User: The target is a DUF1027 domain-containing protein from Bacillales.

Target sequence: MVCIQNTCYEIVEDYREGFNEEAFKARYAEILSKYDYIVGDWGYEQLRLRGFFDDSQKNVPYDSKISTLREYIYEYCNFGCKYFVLKKIKN

Starting nanobody, numbered sequentially along its chain: EVQLVESGGGLVQPGGSLRLSCAASGFTISEAWMSWVRQAPGKGLEWIGEILTSGFIYYNPSLKSLVTISRDNSKNTLYLQMNSLRAEDTATYYCTAFLLAGGGSGPGGDYWGQGTTVTVSS

Computed backbone of the complex, before any changes:
């Protein structure tokens, strides 16, 4: 579990030890708190964070739904790319 | 060599249940993202759900009440349990694998089985 700015997250996937709490907190922006998931990847040497919504969310862009995560990882995370997936913990 | 072989399709009455299997070879399913996708006659592909390497599962919300994805790592097999089947669930069902690390020169990429056909008809 990792918490930042009153939002807590469960680590639901940590591929090749991609999760680094210090790097995550350094890259975090409060706008990310609106998403159901945060995905971090190291495809370009620096941590990149991207938010995704649960597919049940309405009126959100198709490419922001968590079901498109495979396409995102394929396109932006080369062979051997480390990544992680956080799920927002609901109160 | 990566292979995915679906089985368990067939004719089923409306309201019935069916469990599909996907036997994987050439890789360990717990080290890949595994998913189920279906295609009804004359329609495009419809994603059903995906299980991550950790075992965490995401579902298509329109299908979540009807399906359950599971895997048996000791048999290297992925499953799709379908309940309360309707005529609109008639489709070819595909197992897919997204390999994240393909042996140094292998891309992360999608592998597909041949599909198994489910027909829901009275």
């Amino acid at each position: 579990m990792v918490c930042i700015q009153n939002t807590c997250y469960e680590i639901v996937e940590d591929y090749r030890e991609g999760f680094n709490e210090e790097a995550f907190k350094a890259r975090y922006a409060e706008i990310l708190s609106k998403y159901d998931y945060i995905v971090g990847d190291w495809g370009y040497e620096q941590l990149r964070l991207r938010g995704f919504f649960d597919d049940s969310q309405k009126n959100v862009p198709y490419d922001s739904k968590i079901s498109t995560l495979r396409e995102y990882i394929y396109e932006y995370c080369n062979f051997g790319c480390k990544y992680f997936v956080l799920k927002k913990i609901k109160n | 060599e990566v292979q995915l072989v679906e089985s368990g399709g067939g004719l089923v009455q409306p309201g019935g249940s069916l469990r599909l299997s996907c036997a994987a070879s050439g890789f360990t399913i717990s080290e890949a993202w595994m998913s189920w996708v279906r295609q009804a006659p004359g329609k495009g592909l419809e994603w059903i759900g995906e299980i991550l390497t950790s075992g965490f599962i995401y579902y298509n919300p329109s299908l979540k009440s009807l399906v359950t994805i599971s895997r048996d790592n000791s048999k290297n097999t992925l499953y799709l349990q379908m309940n309360s089947l309707r005529a609109e669930d008639t489709a070819t069902y595909y197992c897919t694998a997204f390999l994240l690390a393909g042996g140094g020169s292998g891309p992360g990429g999608d592998y597909w089985g041949q599909g198994t056909t489910v027909t829901v008809s009275s």

Advisor: All structures and binding effects discussed here are computed, not measured in a laboratory.

User: Does Ala101Asp reduce the binder's affinity for the target?

Advisor: Yes, it is predicted to reduce it. The mutation puts a negative charge in the binder's CDR3 loop. Neither this variant nor the starting design can be placed reliably on the target, so contacts offer no explanation. The starting design remains the parent.

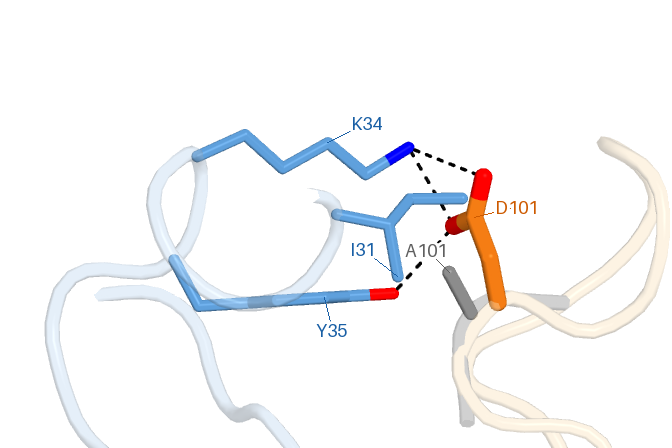
Ala101Asp is shown with target Ile31, Lys34 and Tyr35, with the old side chain gray, the new one orange and target residues blue. Dashes in these pictures mark polar contacts in a single prediction; the text goes by what most predictions agree on, which may be fewer bonds.

User: Relative to the parent, is Ser54Phe + Leu100Thr a tighter or a looser binder?

Advisor: Looser, by prediction. CDR2 gains an aromatic ring, while CDR3 trades a hydrophobic side chain for a smaller, polar one. The binding geometry is still uncertain, and neither mutation can be singled out.

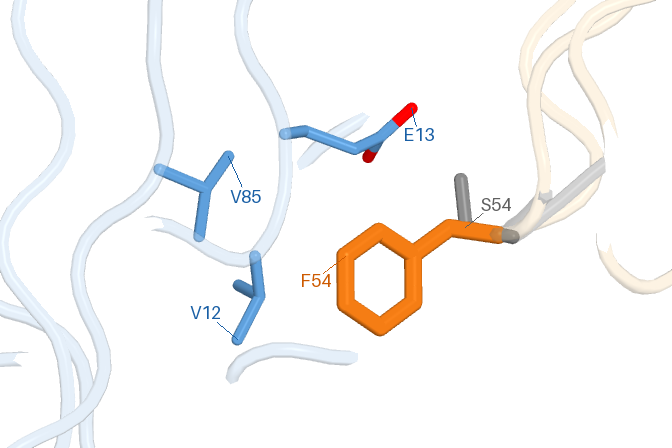
Ser54Phe is shown with target Val12, Glu13 and Val85.

User: Does Thr53Tyr + Phe98Tyr + Gly104Trp push affinity up or down?

Advisor: Down, as computed. The variant adds large rings to CDR2 and CDR3 and a hydroxyl at CDR3 position 98. No dependable structure shows which change is responsible.

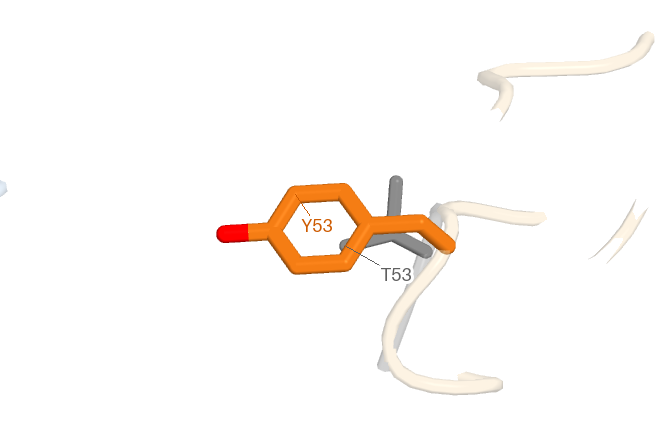
Thr53Tyr is shown, with no target residue near enough to draw.

User: Is binding lost with Phe56Leu + Tyr58Leu + Ala101Gly?

Advisor: Yes, predicted binding declines. Two CDR2 aromatics become leucines and CDR3 loses a methyl group. With the complex still poorly defined, the cause is unclear.

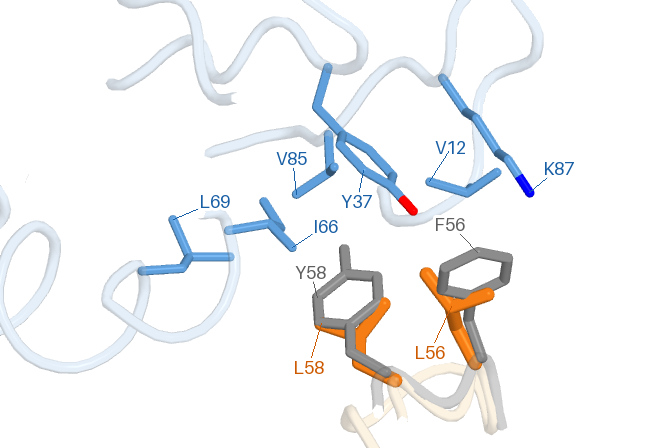
Phe56Leu and Tyr58Leu are shown with target Val12, Tyr37, Ile66, Leu69, Val85 and Lys87.

User: Could Tyr58Ile boost binding?

Advisor: Yes, it is expected to, and this variant becomes the parent. The binder now takes a well-defined position, with Ile58 in CDR2 resting against Ile66 in a target helix. A compact, branched hydrophobe may fit this nonpolar spot better than a long phenol, though the old tyrosine's contacts are unknown.

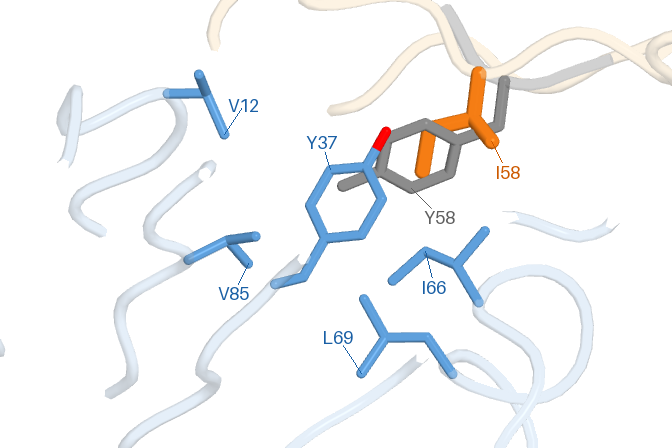
Tyr58Ile is shown with target Val12, Tyr37, Ile66, Leu69 and Val85.

User: How does Phe56Ser compare with this parent in affinity?

Advisor: It is predicted to fall far short. In the parent, Phe56 in CDR2 lies against Val12, Tyr37 and Lys87 on the target's strands. Serine is probably too small and polar to cover that surface, and the variant has no reliable binding mode.

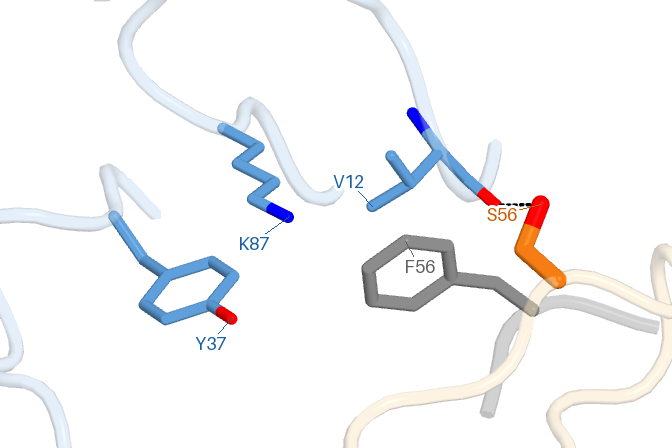
Phe56Ser is shown with target Val12, Tyr37 and Lys87.

User: Does Phe56Leu + Phe98Leu + Gly103Gln reduce affinity?

Advisor: Yes, modelled affinity drops sharply, and the binder's placement becomes uncertain. Besides the Phe56 ring, it gives up that of Phe98, which meets the target's helical Arg70, Ile73 and Tyr74. Gly103 in CDR3 only grazes target Tyr15 and Arg16. Lost aromatic packing is a plausible cause, but the mutations are not separated.

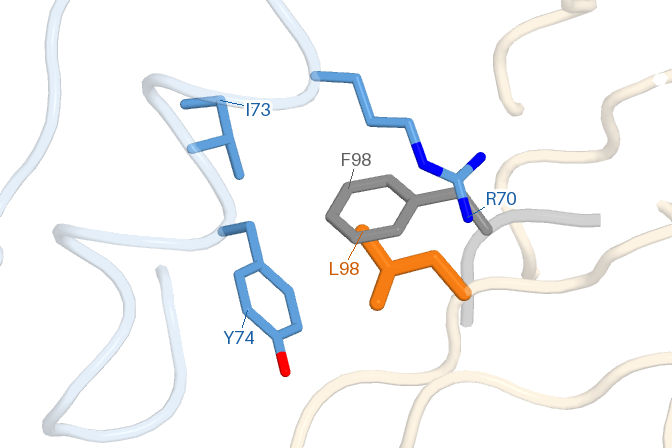
Phe98Leu is shown with target Arg70, Ile73 and Tyr74.

User: Is Glu50Tyr + Thr53His + Gly103Gln tighter or looser than the parent?

Advisor: Tighter in the prediction, and all three mutations carry forward. In CDR2, position 50 exchanges a salt bridge with target Arg70 for a hydrogen bond to the target's Ile66 backbone and contact with its Ser67. His53 keeps threonine's hydrogen bonds to target Glu13, adds one to target Tyr83, and leans on the target's Glu13 and Tyr15. Gln103 reaches that same Tyr15, touching it and hydrogen bonding to it.

Elsewhere, binder Ala101 meets target Phe79, while binder Ser35 loses its hydrogen bond to target Arg70. The broader contact may outweigh those losses at Arg70, but this comparison credits only the combination.

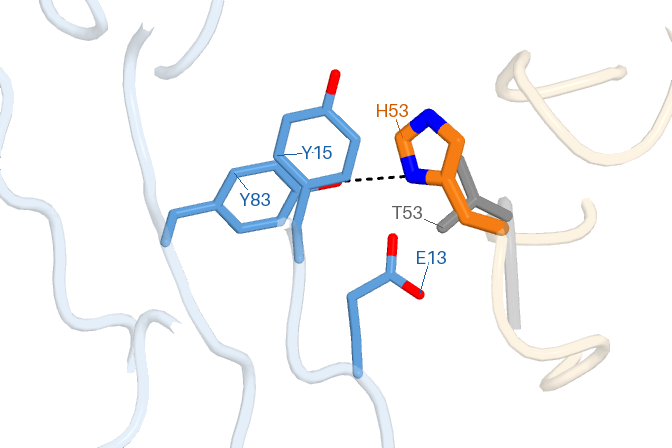
Thr53His is shown with target Glu13, Tyr15 and Tyr83.

User: Which way does Ser35Asp push affinity?

Advisor: Neither way, it seems from the prediction, so the parent stays. Ser35 in CDR1 hardly reaches target Arg70, whereas aspartate forms a salt bridge with it. Binder Ile58 also gains contact with target Tyr37. However, binder Trp33 loses its hydrogen bonds to target Glu13 and Tyr83 and its packing against the latter, so gains and losses may cancel.

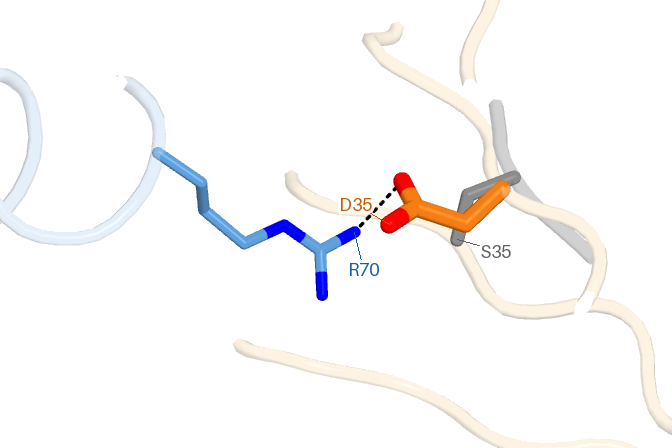
Ser35Asp is shown with target Arg70.

User: Is binding lost with Phe98Asn?

Advisor: Yes, computed binding declines. Asparagine still touches target Arg70 but lacks phenylalanine's contacts with target Ile73 and Tyr74. This single mutation suggests that nonpolar coverage of that helix matters.

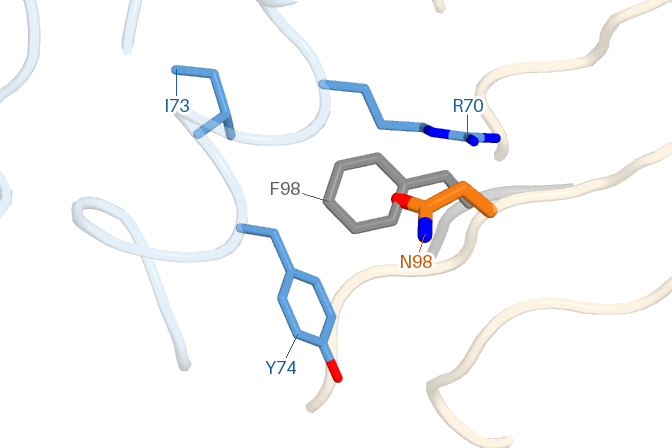
Phe98Asn is shown with target Arg70, Ile73 and Tyr74.

User: Could Tyr50Trp + Phe98Val + Leu100Glu strengthen binding?

Advisor: No, binding is expected to stay about level, and the parent is kept. Trp50 lies against target Arg70 instead of Ile66 and Ser67, and Val98 keeps only the Arg70 contact. In CDR3, Glu100 replaces leucine's packing against target Tyr15 and Ile73 with a salt bridge to target Arg16.

The binder also shifts. Its Ile58 gains target Ser67 and Leu69, and its Ala101 gains target Tyr15. Meanwhile its Trp33 loses the bond to target Glu13, its Phe56 leaves target Lys87, and its Pro61 leaves target Ser56. The new contacts may compensate for the smaller residue at position 98.

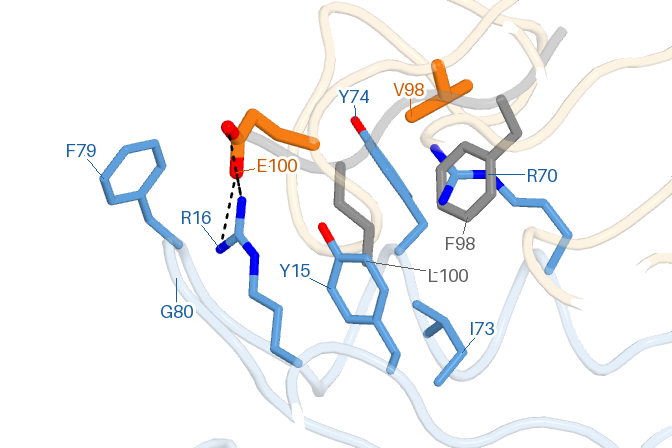
Leu100Glu and Phe98Val are shown with target Tyr15, Arg16, Arg70, Ile73, Tyr74, Phe79 and Gly80.

User: How does Trp33Arg + His53Val + Ile58Gly compare with the parent?

Advisor: Its predicted affinity falls far short, and it has no trustworthy docked position. The parent's Trp33, in CDR1, nestles among target Leu69, Arg70, Ile73 and Tyr83 and hydrogen bonds to target Glu13 and Tyr83. Arginine there would bring positive charge near Arg70. Valine cannot make the side-chain hydrogen bonds of His53, and glycine removes the side chain touching target Ile66. Any of these could contribute.

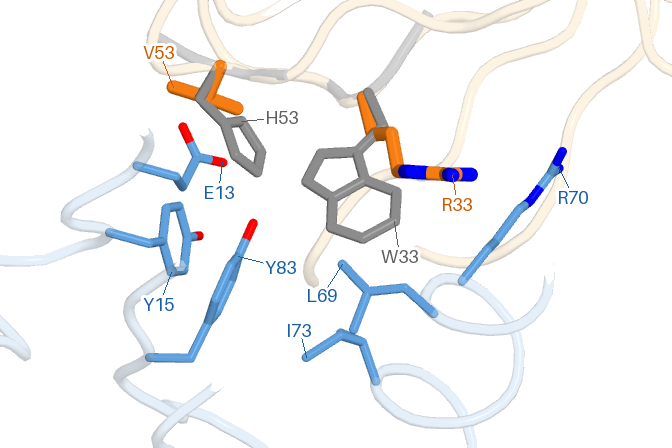
Trp33Arg and His53Val are overlaid on the parent's pose, with target Glu13, Tyr15, Leu69, Arg70, Ile73 and Tyr83.

User: Does Leu52Tyr + Phe98Leu lower affinity?

Advisor: Yes, the computed loss is large, and the binding geometry becomes unreliable. Leu52 in CDR2 sits against target Glu13, where tyrosine might be crowded. Leucine at 98 may cover target Arg70, Ile73 and Tyr74 less well than phenylalanine. Their separate costs are unknown.

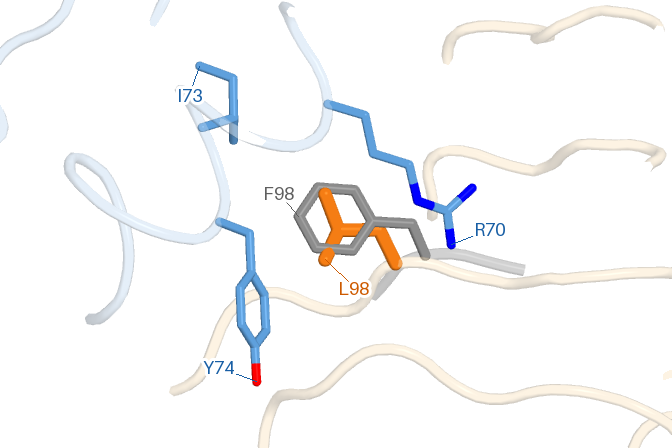
Phe98Leu is shown with target Arg70, Ile73 and Tyr74.

User: Is Ala97Phe + Phe98Tyr a tighter or a looser binder?

Advisor: Looser, as modelled. CDR3 position 97 makes no lasting target contact with either side chain. Tyr98 keeps target Arg70 and Tyr74 but loses Ile73. Its hydroxyl may suit that spot poorly, or the bulk at 97 may disturb the loop.

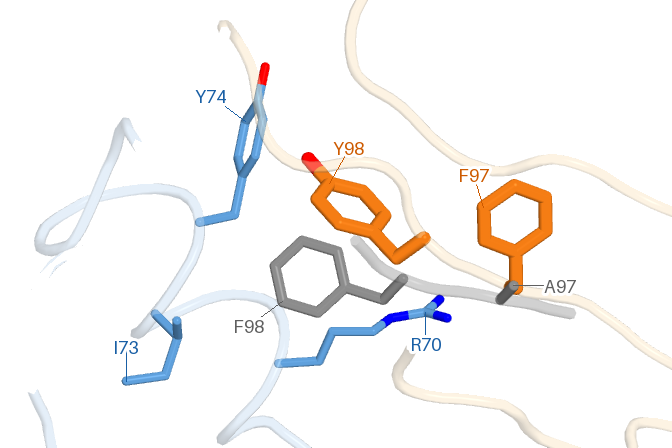
Ala97Phe and Phe98Tyr are shown with target Arg70, Ile73 and Tyr74.

User: Does Ala101Gly move affinity up or down?

Advisor: Neither, it seems; predicted affinity is about the same and the parent stays. Alanine's contact with target Phe79 gives way to a hydrogen bond from the glycine backbone to target Arg16, while binder Gln103 loses its bond to target Tyr15. The methyl group appears dispensable here.

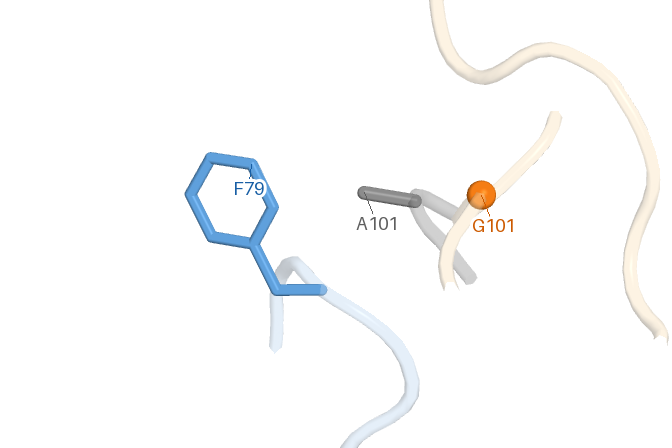
Ala101Gly is shown with target Phe79.

User: Is binding lost with Phe56Leu + Ala101Gly + Gln103Gly?

Advisor: Yes, predicted binding declines steeply, leaving no dependable complex. The variant removes the ring lying against target Val12, Tyr37 and Lys87, the methyl touching target Phe79, and the amide bonded to target Tyr15. Since Ala101Gly alone is tolerated, suspicion falls on the other two, particularly Phe56Leu given the result with serine there.

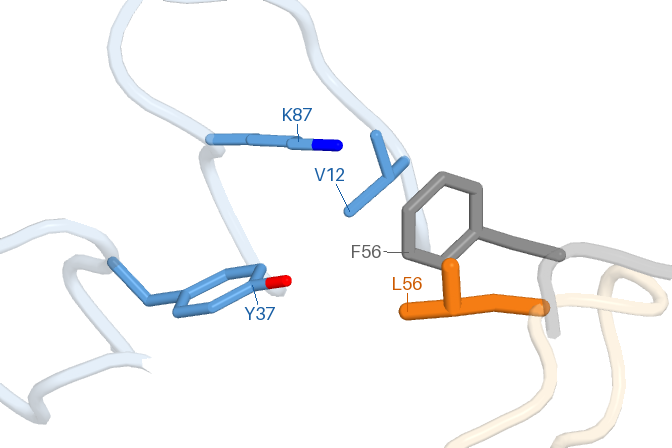
Phe56Leu is shown with target Val12, Tyr37 and Lys87.

User: Could Tyr50Glu boost binding?

Advisor: No, it is expected to reduce it. Glutamate restores the salt bridge with target Arg70 but gives up tyrosine's bond to the target's Ile66 backbone and its contact with target Ser67. This isolates a preference for tyrosine over glutamate, perhaps because the salt bridge does not repay the cost of stripping water from a charge.

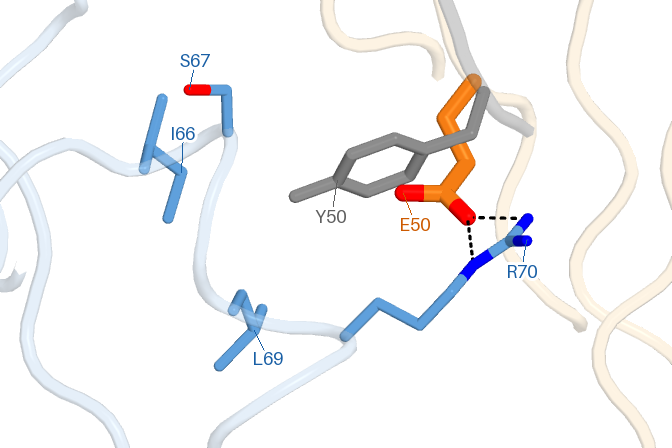
Tyr50Glu is shown with target Ile66, Ser67, Leu69 and Arg70.

User: How does His53Thr + Gly108Arg compare with the parent in affinity?

Advisor: It is predicted to outperform the parent by a wide margin, and both mutations are kept. Gly108 in CDR3 has no persistent target contact. Arginine lies along target Tyr74 and hydrogen bonds to the target backbone at Ile73, Tyr74 and Cys77. Its guanidinium group probably suits the carbonyls exposed where the helix ends.

Thr53 retains the hydrogen bonds to target Glu13 and contact with target Tyr15, but not histidine's packing against Glu13 or its bond to target Tyr83. Binder Trp33 and Gln103 lose their bonds to target Glu13 and Tyr15, respectively. The new contacts center on Arg108, though no variant isolates its effect.

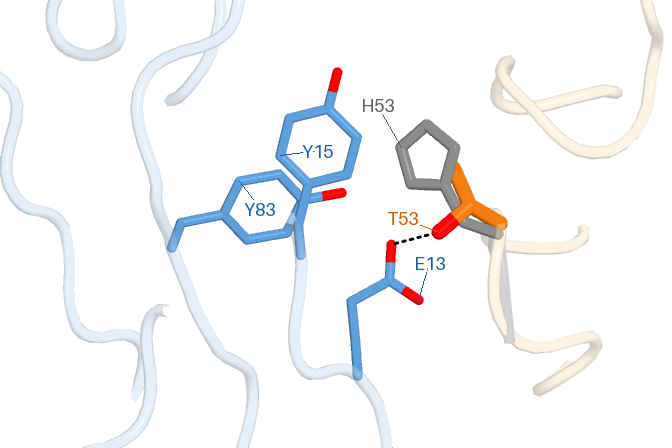
His53Thr is shown with target Glu13, Tyr15 and Tyr83.

User: Which design is best overall?

Advisor: That last variant, which has a confidently modelled interface and is predicted to bind far better than the starting design. It carries Glu50Tyr + Tyr58Ile + Gly103Gln + Gly108Arg, with position 53 back at threonine.

Final sequence: EVQLVESGGGLVQPGGSLRLSCAASGFTISEAWMSWVRQAPGKGLEWIGYILTSGFIIYNPSLKSLVTISRDNSKNTLYLQMNSLRAEDTATYYCTAFLLAGQGSGPRGDYWGQGTTVTVSS

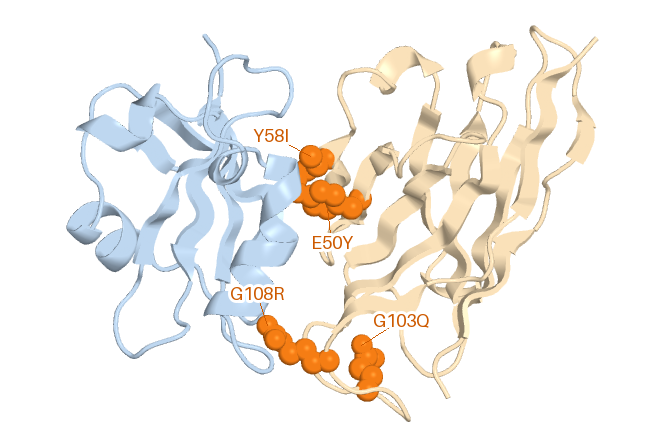
The final complex shows the target in pale blue and the binder in pale orange, with side chains that differ from the start as orange spheres.

User: What does this target want from a binder?

Advisor: The predictions favor aromatic and hydrophobic coverage of both its strands and its helix. Single mutations support Phe56 against target Val12, Tyr37 and Lys87, Phe98 against target Arg70, Ile73 and Tyr74, a compact Ile58 against target Ile66, and Tyr50 bonding to that residue's backbone. Binder Trp33 spans the helix and target Tyr83, and binder Leu100 meets target Tyr15 and Tyr83, though neither is changed alone.

Around this core, they favor well-placed polar groups: small hydroxyl side chains at binder positions 53 and 54 for target Glu13, Asp110 for a salt bridge with target Arg70, and a long hydrogen-bond donor, Arg108, for the backbone at the helix end. These rest mainly on the modelled contacts.

They disfavor small polar residues at binder positions 56 and 98, and every combination with leucine at either fares worse. Nor do they reward salt bridges for their own sake: Asp35 brings no net gain, and Glu50 is predicted to bind less well than the tyrosine it replaces.